# Nanobody mutations against a phage head closure protein

The target was the phage head closure protein from Erysipelothrix.

Target sequence: MNIPKSKSSTSIPSYTSGKIELYEENQTRGDYPLDYLKPLFVAIWYNEISIGDKLKFEFETRSNHEVRKIRIQQIPNIDSRYVVKLEEVYYRIFNIFHGYDKNGFAISDITLTYYPNPILEV

Starting nanobody, numbered sequentially rather than by an antibody scheme: EVQLVESGGGLVQPGGSLRLSCAASGRTSSLNIRAWFRQAPGQEREFVAGIFWTLRYPLYADSVRGRFTNSRDNSKNTLYLQMNSLRAEDTAVYYCAAGRVAVLDLSEVRRPEYYWGQGTLVTVSS

Folding the sequences together gives this model.
């Protein structure tokens, strides 16, 4: 396995799990509005991180859908309005924390829940 | 076909302020970043500030952080650069640029192929 030296230096956060893409949820006009996803053309490197046992348990008792938690570079403009495409699956942002890691680098930690039946902007 | 038109350059004293504007026209919907670069005589063109358009996420070179502010007006398809606390070393031709980067990363915004404006001269002199 080759780990790039520049991504794995001692104190700098590593974002090697892949990239996410951001979408904005909008609605069609009219009497029967449908939710659809508009791409923002923004991709961000992420690393998957562990979910606390309490939160994982709460979701597993309510739903059969996985909960995922990721870390990205801090981007304060991201909030729960956005939908995340990760590995060809769409996720709603359940929670986002904008803070710092133990080494003082700015990060955003995002808890993701499954987004069923996405309708994409044509 | 994408056209970028800068305005707002001029002569200003050290410590002063200027506001640059860059109006875009043409097919800009697939371009995810707008940026300001500058070029002083005898130097390479350098990144100053950028913004990921749809997310409204600004990026700054270290030399201007805290003094310059990038912003956008989507209804006018216009990028702004508010320059405060200007210094002699800020003297340059400032270029507006629009492009597409694969990933939100500072190294990517310094390299991508851009559409360029014609530039506007900023001179900081007493």
């Amino acid at each position: 396995m080759n780990i790039p030296k520049s991504k794995s230096s001692t104190s700098i956060p590593s974002y090697t799990s892949g990239k996410i893409e951001l979408y904005e949820e909008n609605q069609t006009r009219g009497d029967y509005p449908l939710d659809y996803l508009k791409p923002l053309f923004v991709a961000i490197w992420y690393n998957e991180i562990s979910i606390g046992d309490k939160l994982k348990f709460e979701f597993e008792t309510r739903s059969n859908h996985e909960v995922r938690k990721i870390r990205i570079q801090q981007i304060p403009n991201i909030d729960s309005r956005y939908v995340v495409k990760l590995e060809e699956v769409y996720y709603r942002i359940f929670n986002i924390f904008h803070g710092y890691d133990k080494n003082g680098f700015a990060i955003s930690d995002i808890t993701l829940t499954y987004y069923p039946n996405p309708i994409l902007e044509v | 076909e994408v056209q970028l038109v800068e305005s707002g350059g001029g002569l200003v004293q050290p410590g002063g302020s200027l506001r640059l504007s860059c109006a875009a026209s043409g097919r800009t919907s697939s371009l995810n970043i707008r940026a300001w670069f500058r070029q002083a005589p005898g130097q390479e063109r350098e990144f100053v500030a950028g913004i990921f358009w749809t997310l409204r996420y600004p990026l700054y070179a270290d030399s201007v952080r805290g003094r310059f502010t990038n912003s956008r007006d989507n209804s006018k398809n216009t990028l702004y650069l508010q320059m405060n606390s200007l210094r002699a070393e800020d003297t340059a031709v400032y270029y507006c640029a629009a492009g597409r980067v694969a990933v939100l990363d500072l190294s990517e915004v310094r390299r991508p192929e851009y559409y360029w404006g014609q530039g506007t001269l900023v001179t900081v002199s007493s």

Every structure and change in binding described here was predicted by computation, not measured.

1. Bearing the Ala102→Asp mutation, the binder was predicted to bind the target with about unchanged strength. This CDR3 residue only grazed target Ala43, whether as alanine or aspartate, so the new charge probably had little to act on. The starting nanobody remained the parent sequence, the one on which further mutations were made.

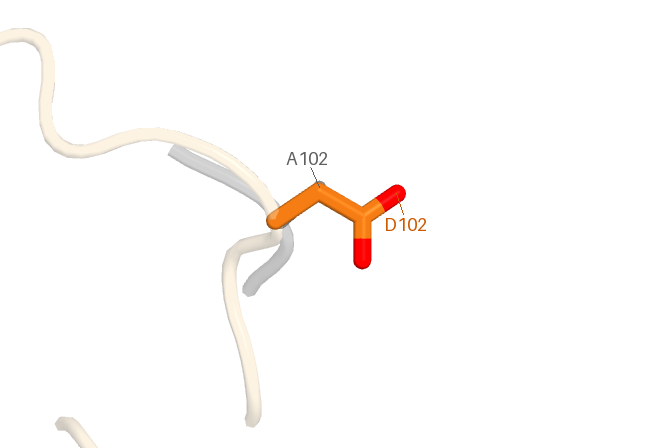
Ala102→Asp, with the old side chain gray and the new one orange; target residues, blue in close-ups, were too distant to be drawn here. In every panel, a dashed line is a polar contact in that particular model; the text goes by what most predictions agree on, which may be fewer bonds.

2. Arg56→Ile, Ala102→Arg and Val103→Glu were evaluated together, and the result was a looser predicted binder than the parent sequence. In the parent, binder Arg56 had hydrogen-bonded through its backbone to target Asn77, and binder Val103 had rested against target Ala43, Ile44 and Trp45. The mutant could not be placed reliably on the target. A charged glutamate on that nonpolar patch was a plausible cause, but no mutation was isolated, and none was kept.

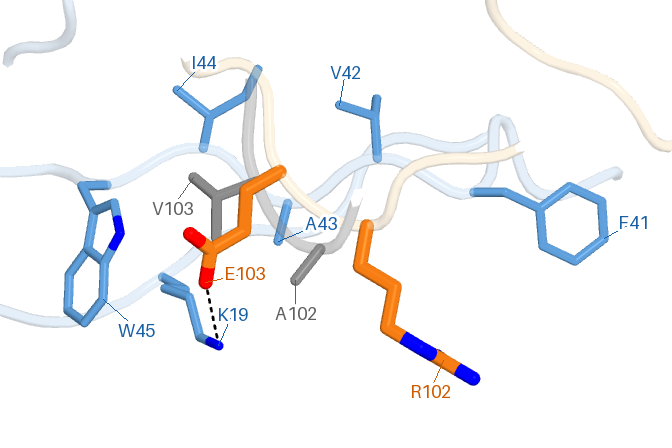
Val103→Glu and Ala102→Arg, with target Lys19 and Phe41 through Trp45.

3. The binder with Arg100→Pro was a far weaker predicted hit than the parent sequence. Binder Arg100 had merely brushed target Phe41, so its contacts did not explain the loss, and the mutant had no dependable binding position. Proline restricts the backbone and may have distorted CDR3 just ahead of the stretch that met the target. Arginine stayed.

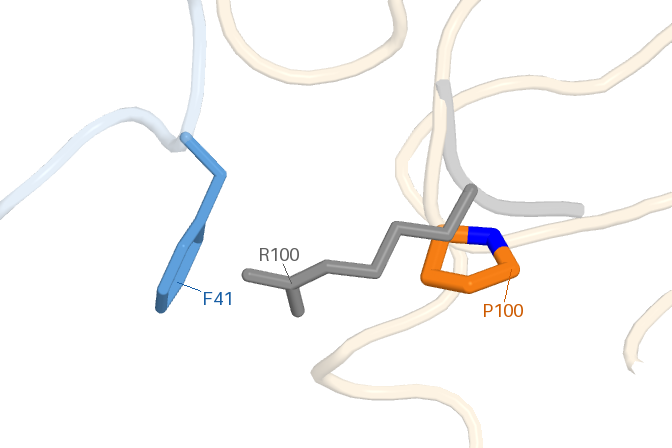
Arg100→Pro near target Phe41, with the variant laid onto the earlier design's pose.

4. Bearing Thr54→Tyr, the binder was predicted to bind the target more strongly. In CDR2, the threonine had touched target Leu40 and hydrogen-bonded to its backbone. Tyrosine gave up that bond but lay against both Leu40 and Phe41 of the target, while binder Leu55 lost contact with target Tyr82. Wider hydrophobic coverage apparently outweighed those losses, and this design became the parent sequence.

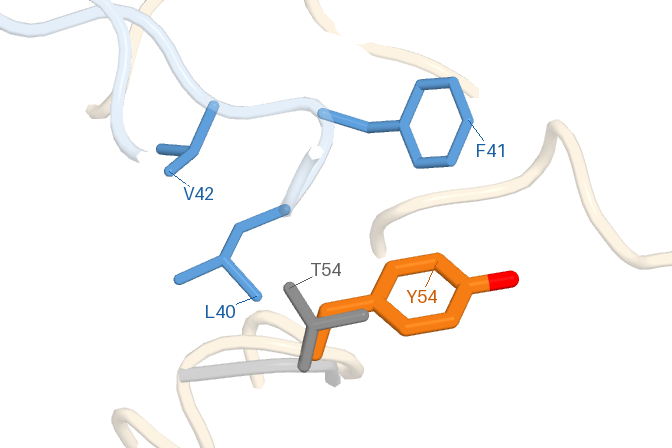
Thr54→Tyr beside target Leu40, Phe41 and Val42.

5. Ala102→Asp was evaluated again, now alongside binder Tyr54, and the binder was computed to be about as tight as the parent sequence. This time the aspartate formed a main-chain hydrogen bond with the backbone of target Ala43, which the alanine had scarcely reached. That bond did not involve the acidic side chain and brought no evident gain, so the parent was retained.

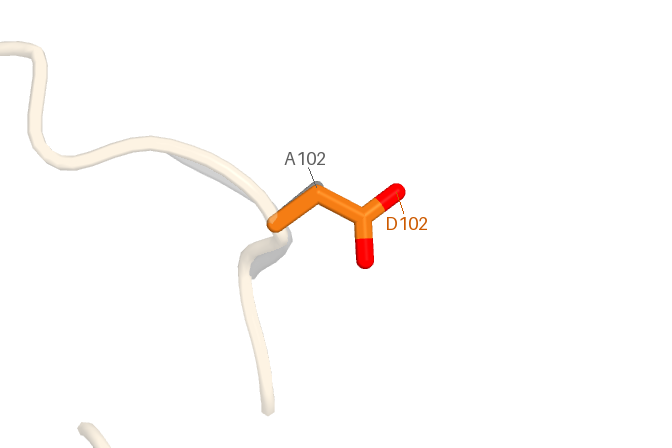
Ala102→Asp, with no target residue near enough to be drawn.

6. The binder with Tyr57→Arg was a far weaker predicted hit than the parent sequence. The tyrosine had leaned on target Ile75, whereas the arginine design yielded no trustworthy complex. A flexible, positively charged side chain was presumably a poor substitute for a neutral ring beside that hydrophobic residue. Tyrosine stayed.

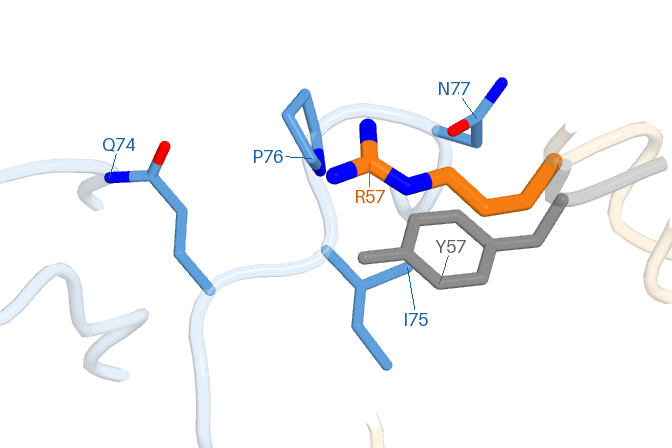
Tyr57→Arg beside target Gln74, Ile75, Pro76 and Asn77.

7. Bearing Tyr54→Thr, Gly99→Ala and Leu106→Glu, the binder was predicted to bind far less strongly than the parent sequence. Its placement became uncertain. The reversion removed the ring that had covered target Leu40 and Phe41, while binder Gly99 and Leu106 had made no steady contact with the target. Changing those two might have disturbed the shape of CDR3, but the effects could not be separated, and all were dropped.

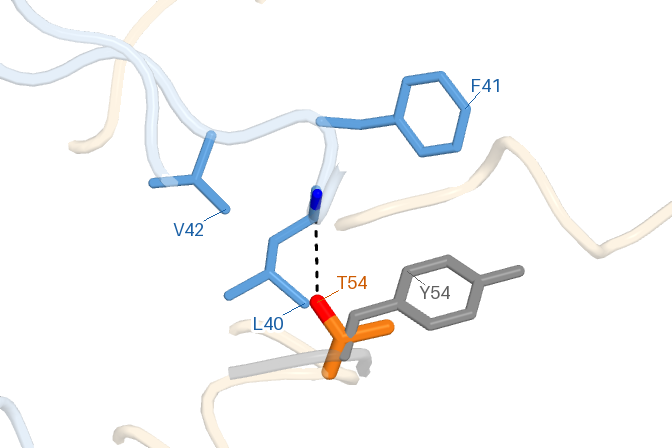
Tyr54→Thr beside target Leu40, Phe41 and Val42.

8. Tyr54→Thr, Pro58→Thr and Val103→Glu were evaluated as a set, and the result was a much looser predicted binder than the parent sequence. No reliable arrangement emerged. In the parent, binder Tyr54 had met target Leu40 and Phe41, binder Val103 had met target Ala43 and Trp45, and binder Pro58 had no lasting contact. Glutamate at 103 had now appeared in two losing designs, which made it suspect, although it was never tested alone. The parent stood.

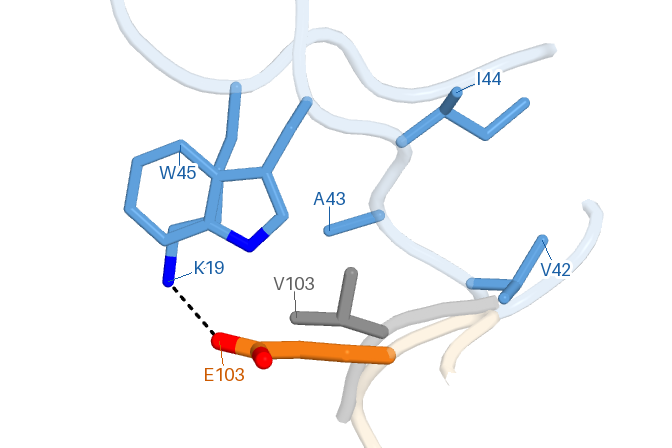
Val103→Glu among target Lys19, Val42, Ala43, Ile44 and Trp45.

9. The binder with Asn32→Met was a far weaker predicted hit than the parent sequence. This CDR1 asparagine had sat against target Phe41 and hydrogen-bonded to its backbone. With methionine, the binder had no well-defined position. Methionine is longer and its side chain cannot donate a hydrogen bond, so the loss suggested that this spot needed a polar group more than extra hydrophobic surface. Asparagine stayed.

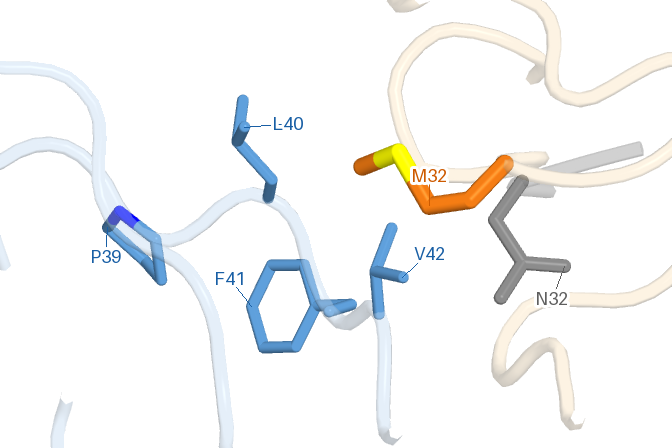
Asn32→Met beside target Pro39, Leu40, Phe41 and Val42.

10. Bearing Tyr54→Lys, the binder was predicted to bind about as strongly as the parent sequence. Lysine kept contact with target Leu40, left Phe41 and formed a salt bridge with target Glu24, though it also approached the like charge of target Lys38. The binder shifted: its Leu55 gained target Leu40 and Ile75, and its Tyr57 hydrogen-bonded to target Gln73, but its Arg56 and Leu104 let go of target Asn77 and Ile75, respectively. Gains and losses seemed to cancel, and tyrosine was retained.

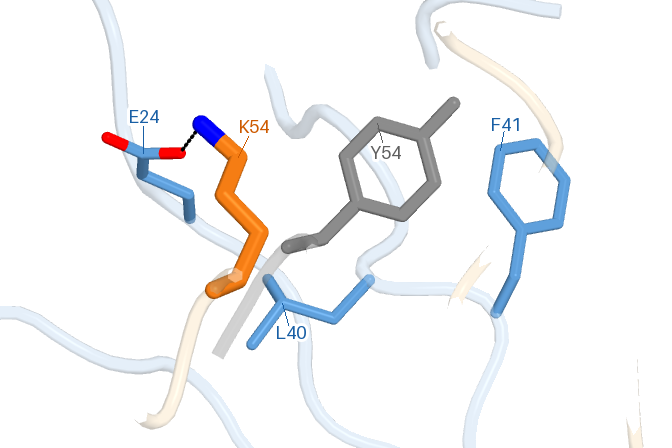
Tyr54→Lys with target Glu24, Leu40 and Phe41.

11. Leu104→Tyr was evaluated next, and the binder was modelled as looser than the parent sequence. Leucine had nestled against target Val42 and Ile75 while its backbone paired with that of target Ala43. Tyrosine preserved the pairing and the Ile75 contact, but exchanged Val42 for target Ile44 and Gln73. The ring may have been too large to settle where leucine had, and it was not kept.

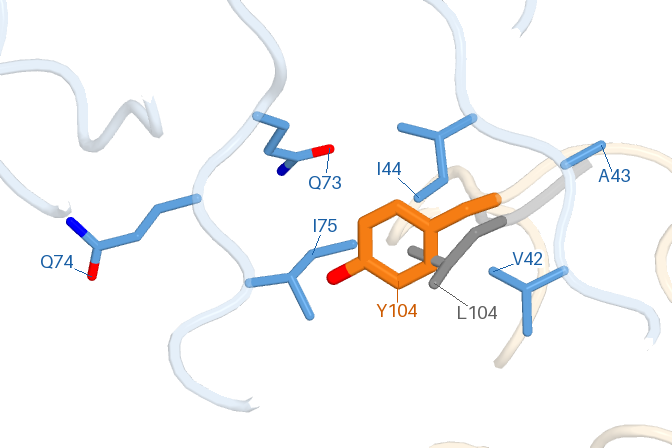
Leu104→Tyr with target Val42 through Ile44 and Gln73 through Ile75.

12. The binder with Asn32→Gln was a weaker predicted hit than the parent sequence. Glutamine still touched target Phe41, as binder Ser30 now did too, but its hydrogen bond moved from the backbone of Phe41 to that of target Leu40. Taken with the larger loss for methionine, this suggested that the amide helped and that its reach mattered, down to one methylene group. Asparagine again stayed.

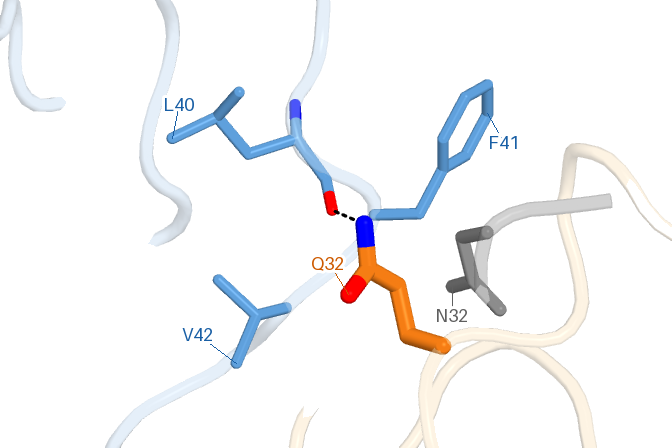
Asn32→Gln beside target Leu40, Phe41 and Val42.

13. Bearing Tyr57→Gln, the binder was expected to bind with roughly unchanged strength. Glutamine maintained the contact with target Ile75, reached target Asn77 and hydrogen-bonded to its backbone, while binder Leu55 regained target Tyr82. An aromatic ring therefore seemed dispensable if a neutral side chain could still cover this loop. The added contacts brought no clear advantage, and the parent sequence was unchanged.

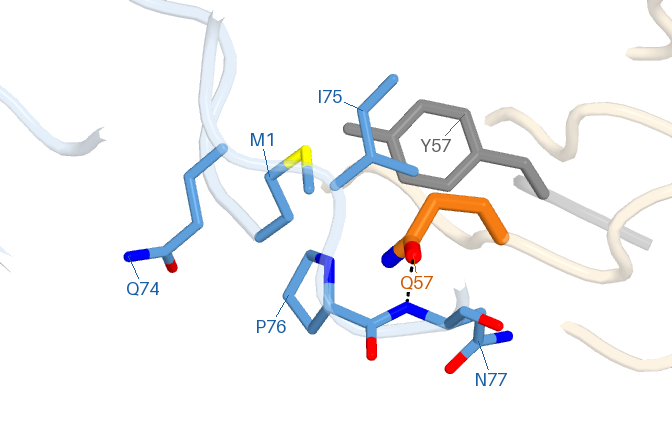
Tyr57→Gln with target Met1 and Gln74 through Asn77.

14. When Leu104→Pro was evaluated, the result was a looser predicted binder than the parent sequence. Proline touched target Ile44 but lost leucine's contacts with target Val42 and Ile75, along with the backbone hydrogen bond to target Ala43. Binder Val103 also came away from Ala43. Proline has no backbone NH to donate and little reach, which probably made it a poor partner for this target strand. Leucine stayed.

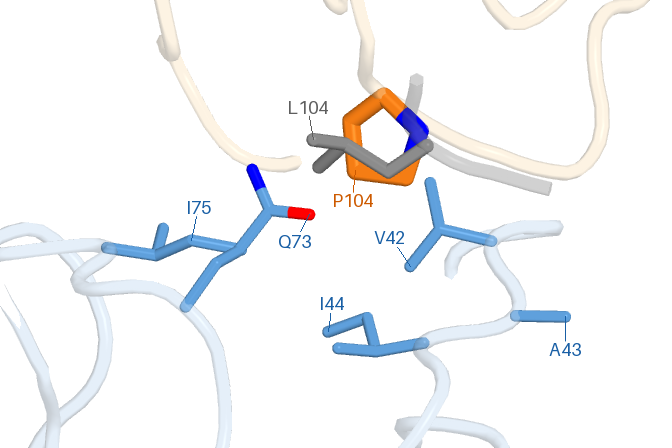
Leu104→Pro with target Val42, Ala43, Ile44, Gln73 and Ile75.

15. The binder with Tyr54→Leu was a stronger predicted hit than the parent sequence. Leucine lay against target Leu40 and Phe41 just as tyrosine had, so the contacts alone did not explain the gain. A smaller, wholly nonpolar side chain may have fitted the same patch more snugly. This design became the parent sequence.

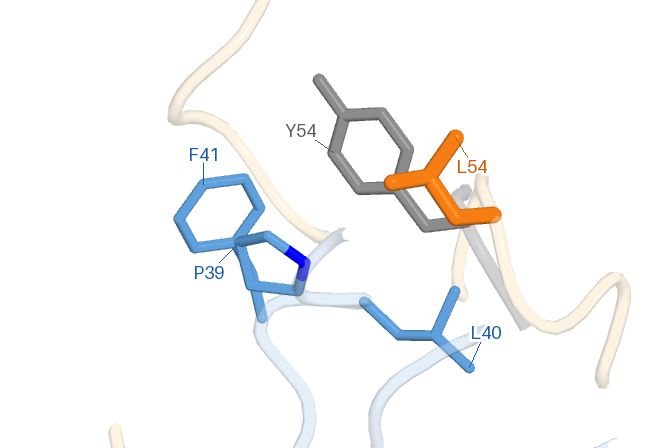
Tyr54→Leu beside target Pro39, Leu40 and Phe41.

16. Bearing Leu54→Arg, the binder was predicted to bind less strongly than its new parent. Arginine formed a salt bridge with target Glu24, hydrogen-bonded to the backbone of target Pro39 and ran alongside target Lys38 and Leu40, but it left Phe41. Elsewhere, binder Phe52, Arg100 and Ala102 gained contacts, while binder Leu55 and Tyr57 lost some, including their packing against target Asn77. As with lysine, a salt bridge did not appear to improve on covering the hydrophobic pair. Leucine was retained.

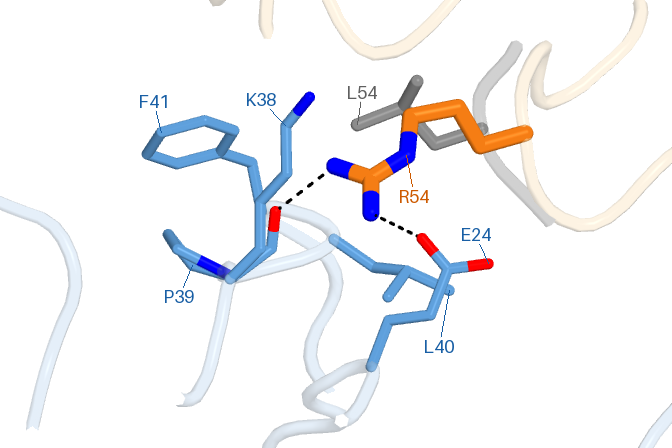
Leu54→Arg with target Glu24 and Lys38 through Phe41.

17. Tyr57→Ala was evaluated, and the binder was computed to be far looser than the parent sequence. In this parent, the tyrosine had spanned target Ile75 and Asn77; with alanine, no convincing complex was found. A methyl group was probably too short to cover a loop that both tyrosine and glutamine had reached. Tyrosine stayed.

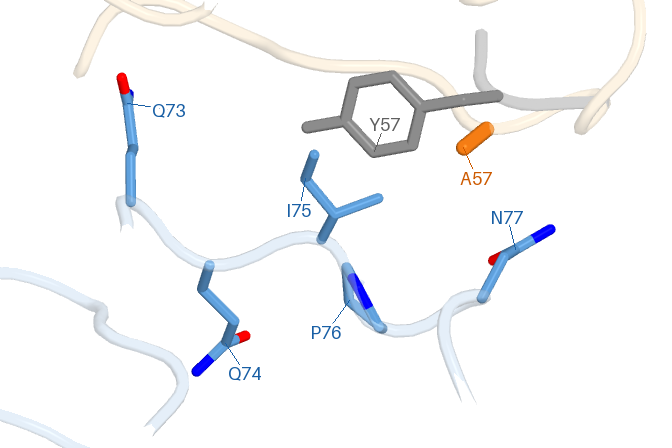
Tyr57→Ala beside target Gln73 through Asn77.

18. The binder with Ala102→Asp, Leu104→Ile and Pro112→Gly was a stronger predicted hit than the parent sequence. Isoleucine kept leucine's contacts with target Val42 and Ile75 and its backbone bond to target Ala43, and added target Ile44. Binder Asp102 also paired with the Ala43 backbone, while binder position 112 had no steady contact before or after. Binder Phe52 replaced binder Leu55 against target Val42. Fuller coverage of the strand was a plausible explanation, but no single mutation could be credited, and all three were carried forward.

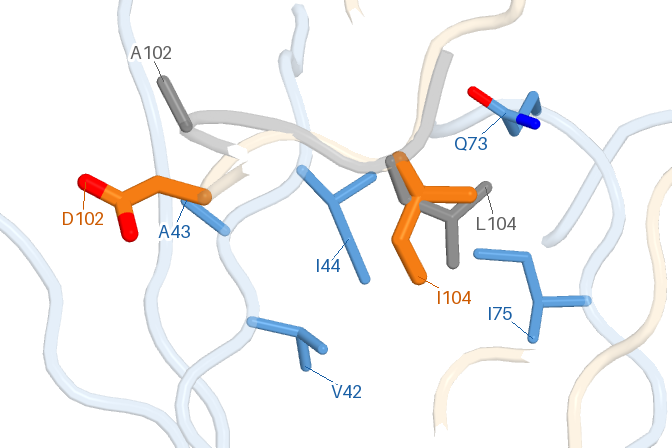
Leu104→Ile and Ala102→Asp with target Val42, Ala43, Ile44, Gln73 and Ile75.

Design 18 was the best overall, differing from the start by Thr54→Leu, Ala102→Asp, Leu104→Ile and Pro112→Gly. It was predicted to bind far more strongly than the starting nanobody, and its interface was modelled with confidence.

Final sequence: EVQLVESGGGLVQPGGSLRLSCAASGRTSSLNIRAWFRQAPGQEREFVAGIFWLLRYPLYADSVRGRFTNSRDNSKNTLYLQMNSLRAEDTAVYYCAAGRVDVIDLSEVRRGEYYWGQGTLVTVSS

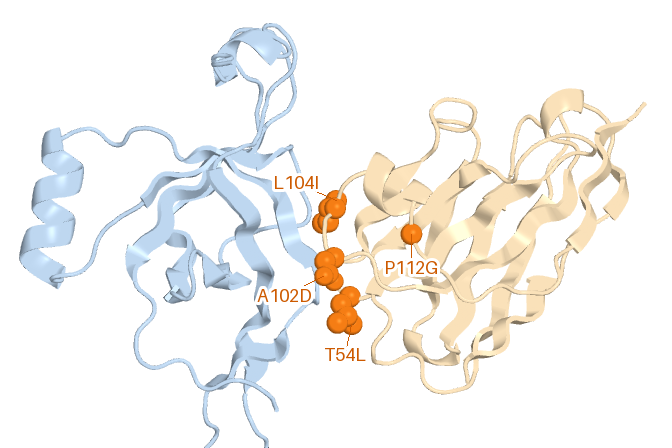
The whole final complex, with the target pale blue, the binder pale orange and the side chains that differ from the start as orange spheres.

The predictions favored a binder that combined hydrophobic contact with backbone hydrogen bonds along target Leu40 to Trp45, while also covering the target loop from Ile75 to Asn77. At binder position 54, leucine served best against target Leu40 and Phe41. At binder position 32, they preferred the short amide of asparagine, bonded to the backbone of target Phe41. Binder position 57 appeared to need a neutral side chain long enough to reach target Ile75, either tyrosine or glutamine, while the backbone of binder Leu55 and Arg56 held target Asn77.

In CDR3, the favored design had branched, nonpolar side chains at 103 and 104: valine against target Lys19, Ala43 and Trp45, and isoleucine against target Val42, Ile44 and Ile75. The binder's main chain at 102 and 104 paired with that of target Ala43.

The predictions argued against proline at binder positions 100 and 104, tyrosine at 104, longer side chains at 32, and alanine or arginine at 57. Glutamate at 103 looked unfavorable too, though only in combination with other mutations. Positive charges at 54 reached target Glu24, but trading the contact with target Phe41 for that salt bridge brought no predicted gain.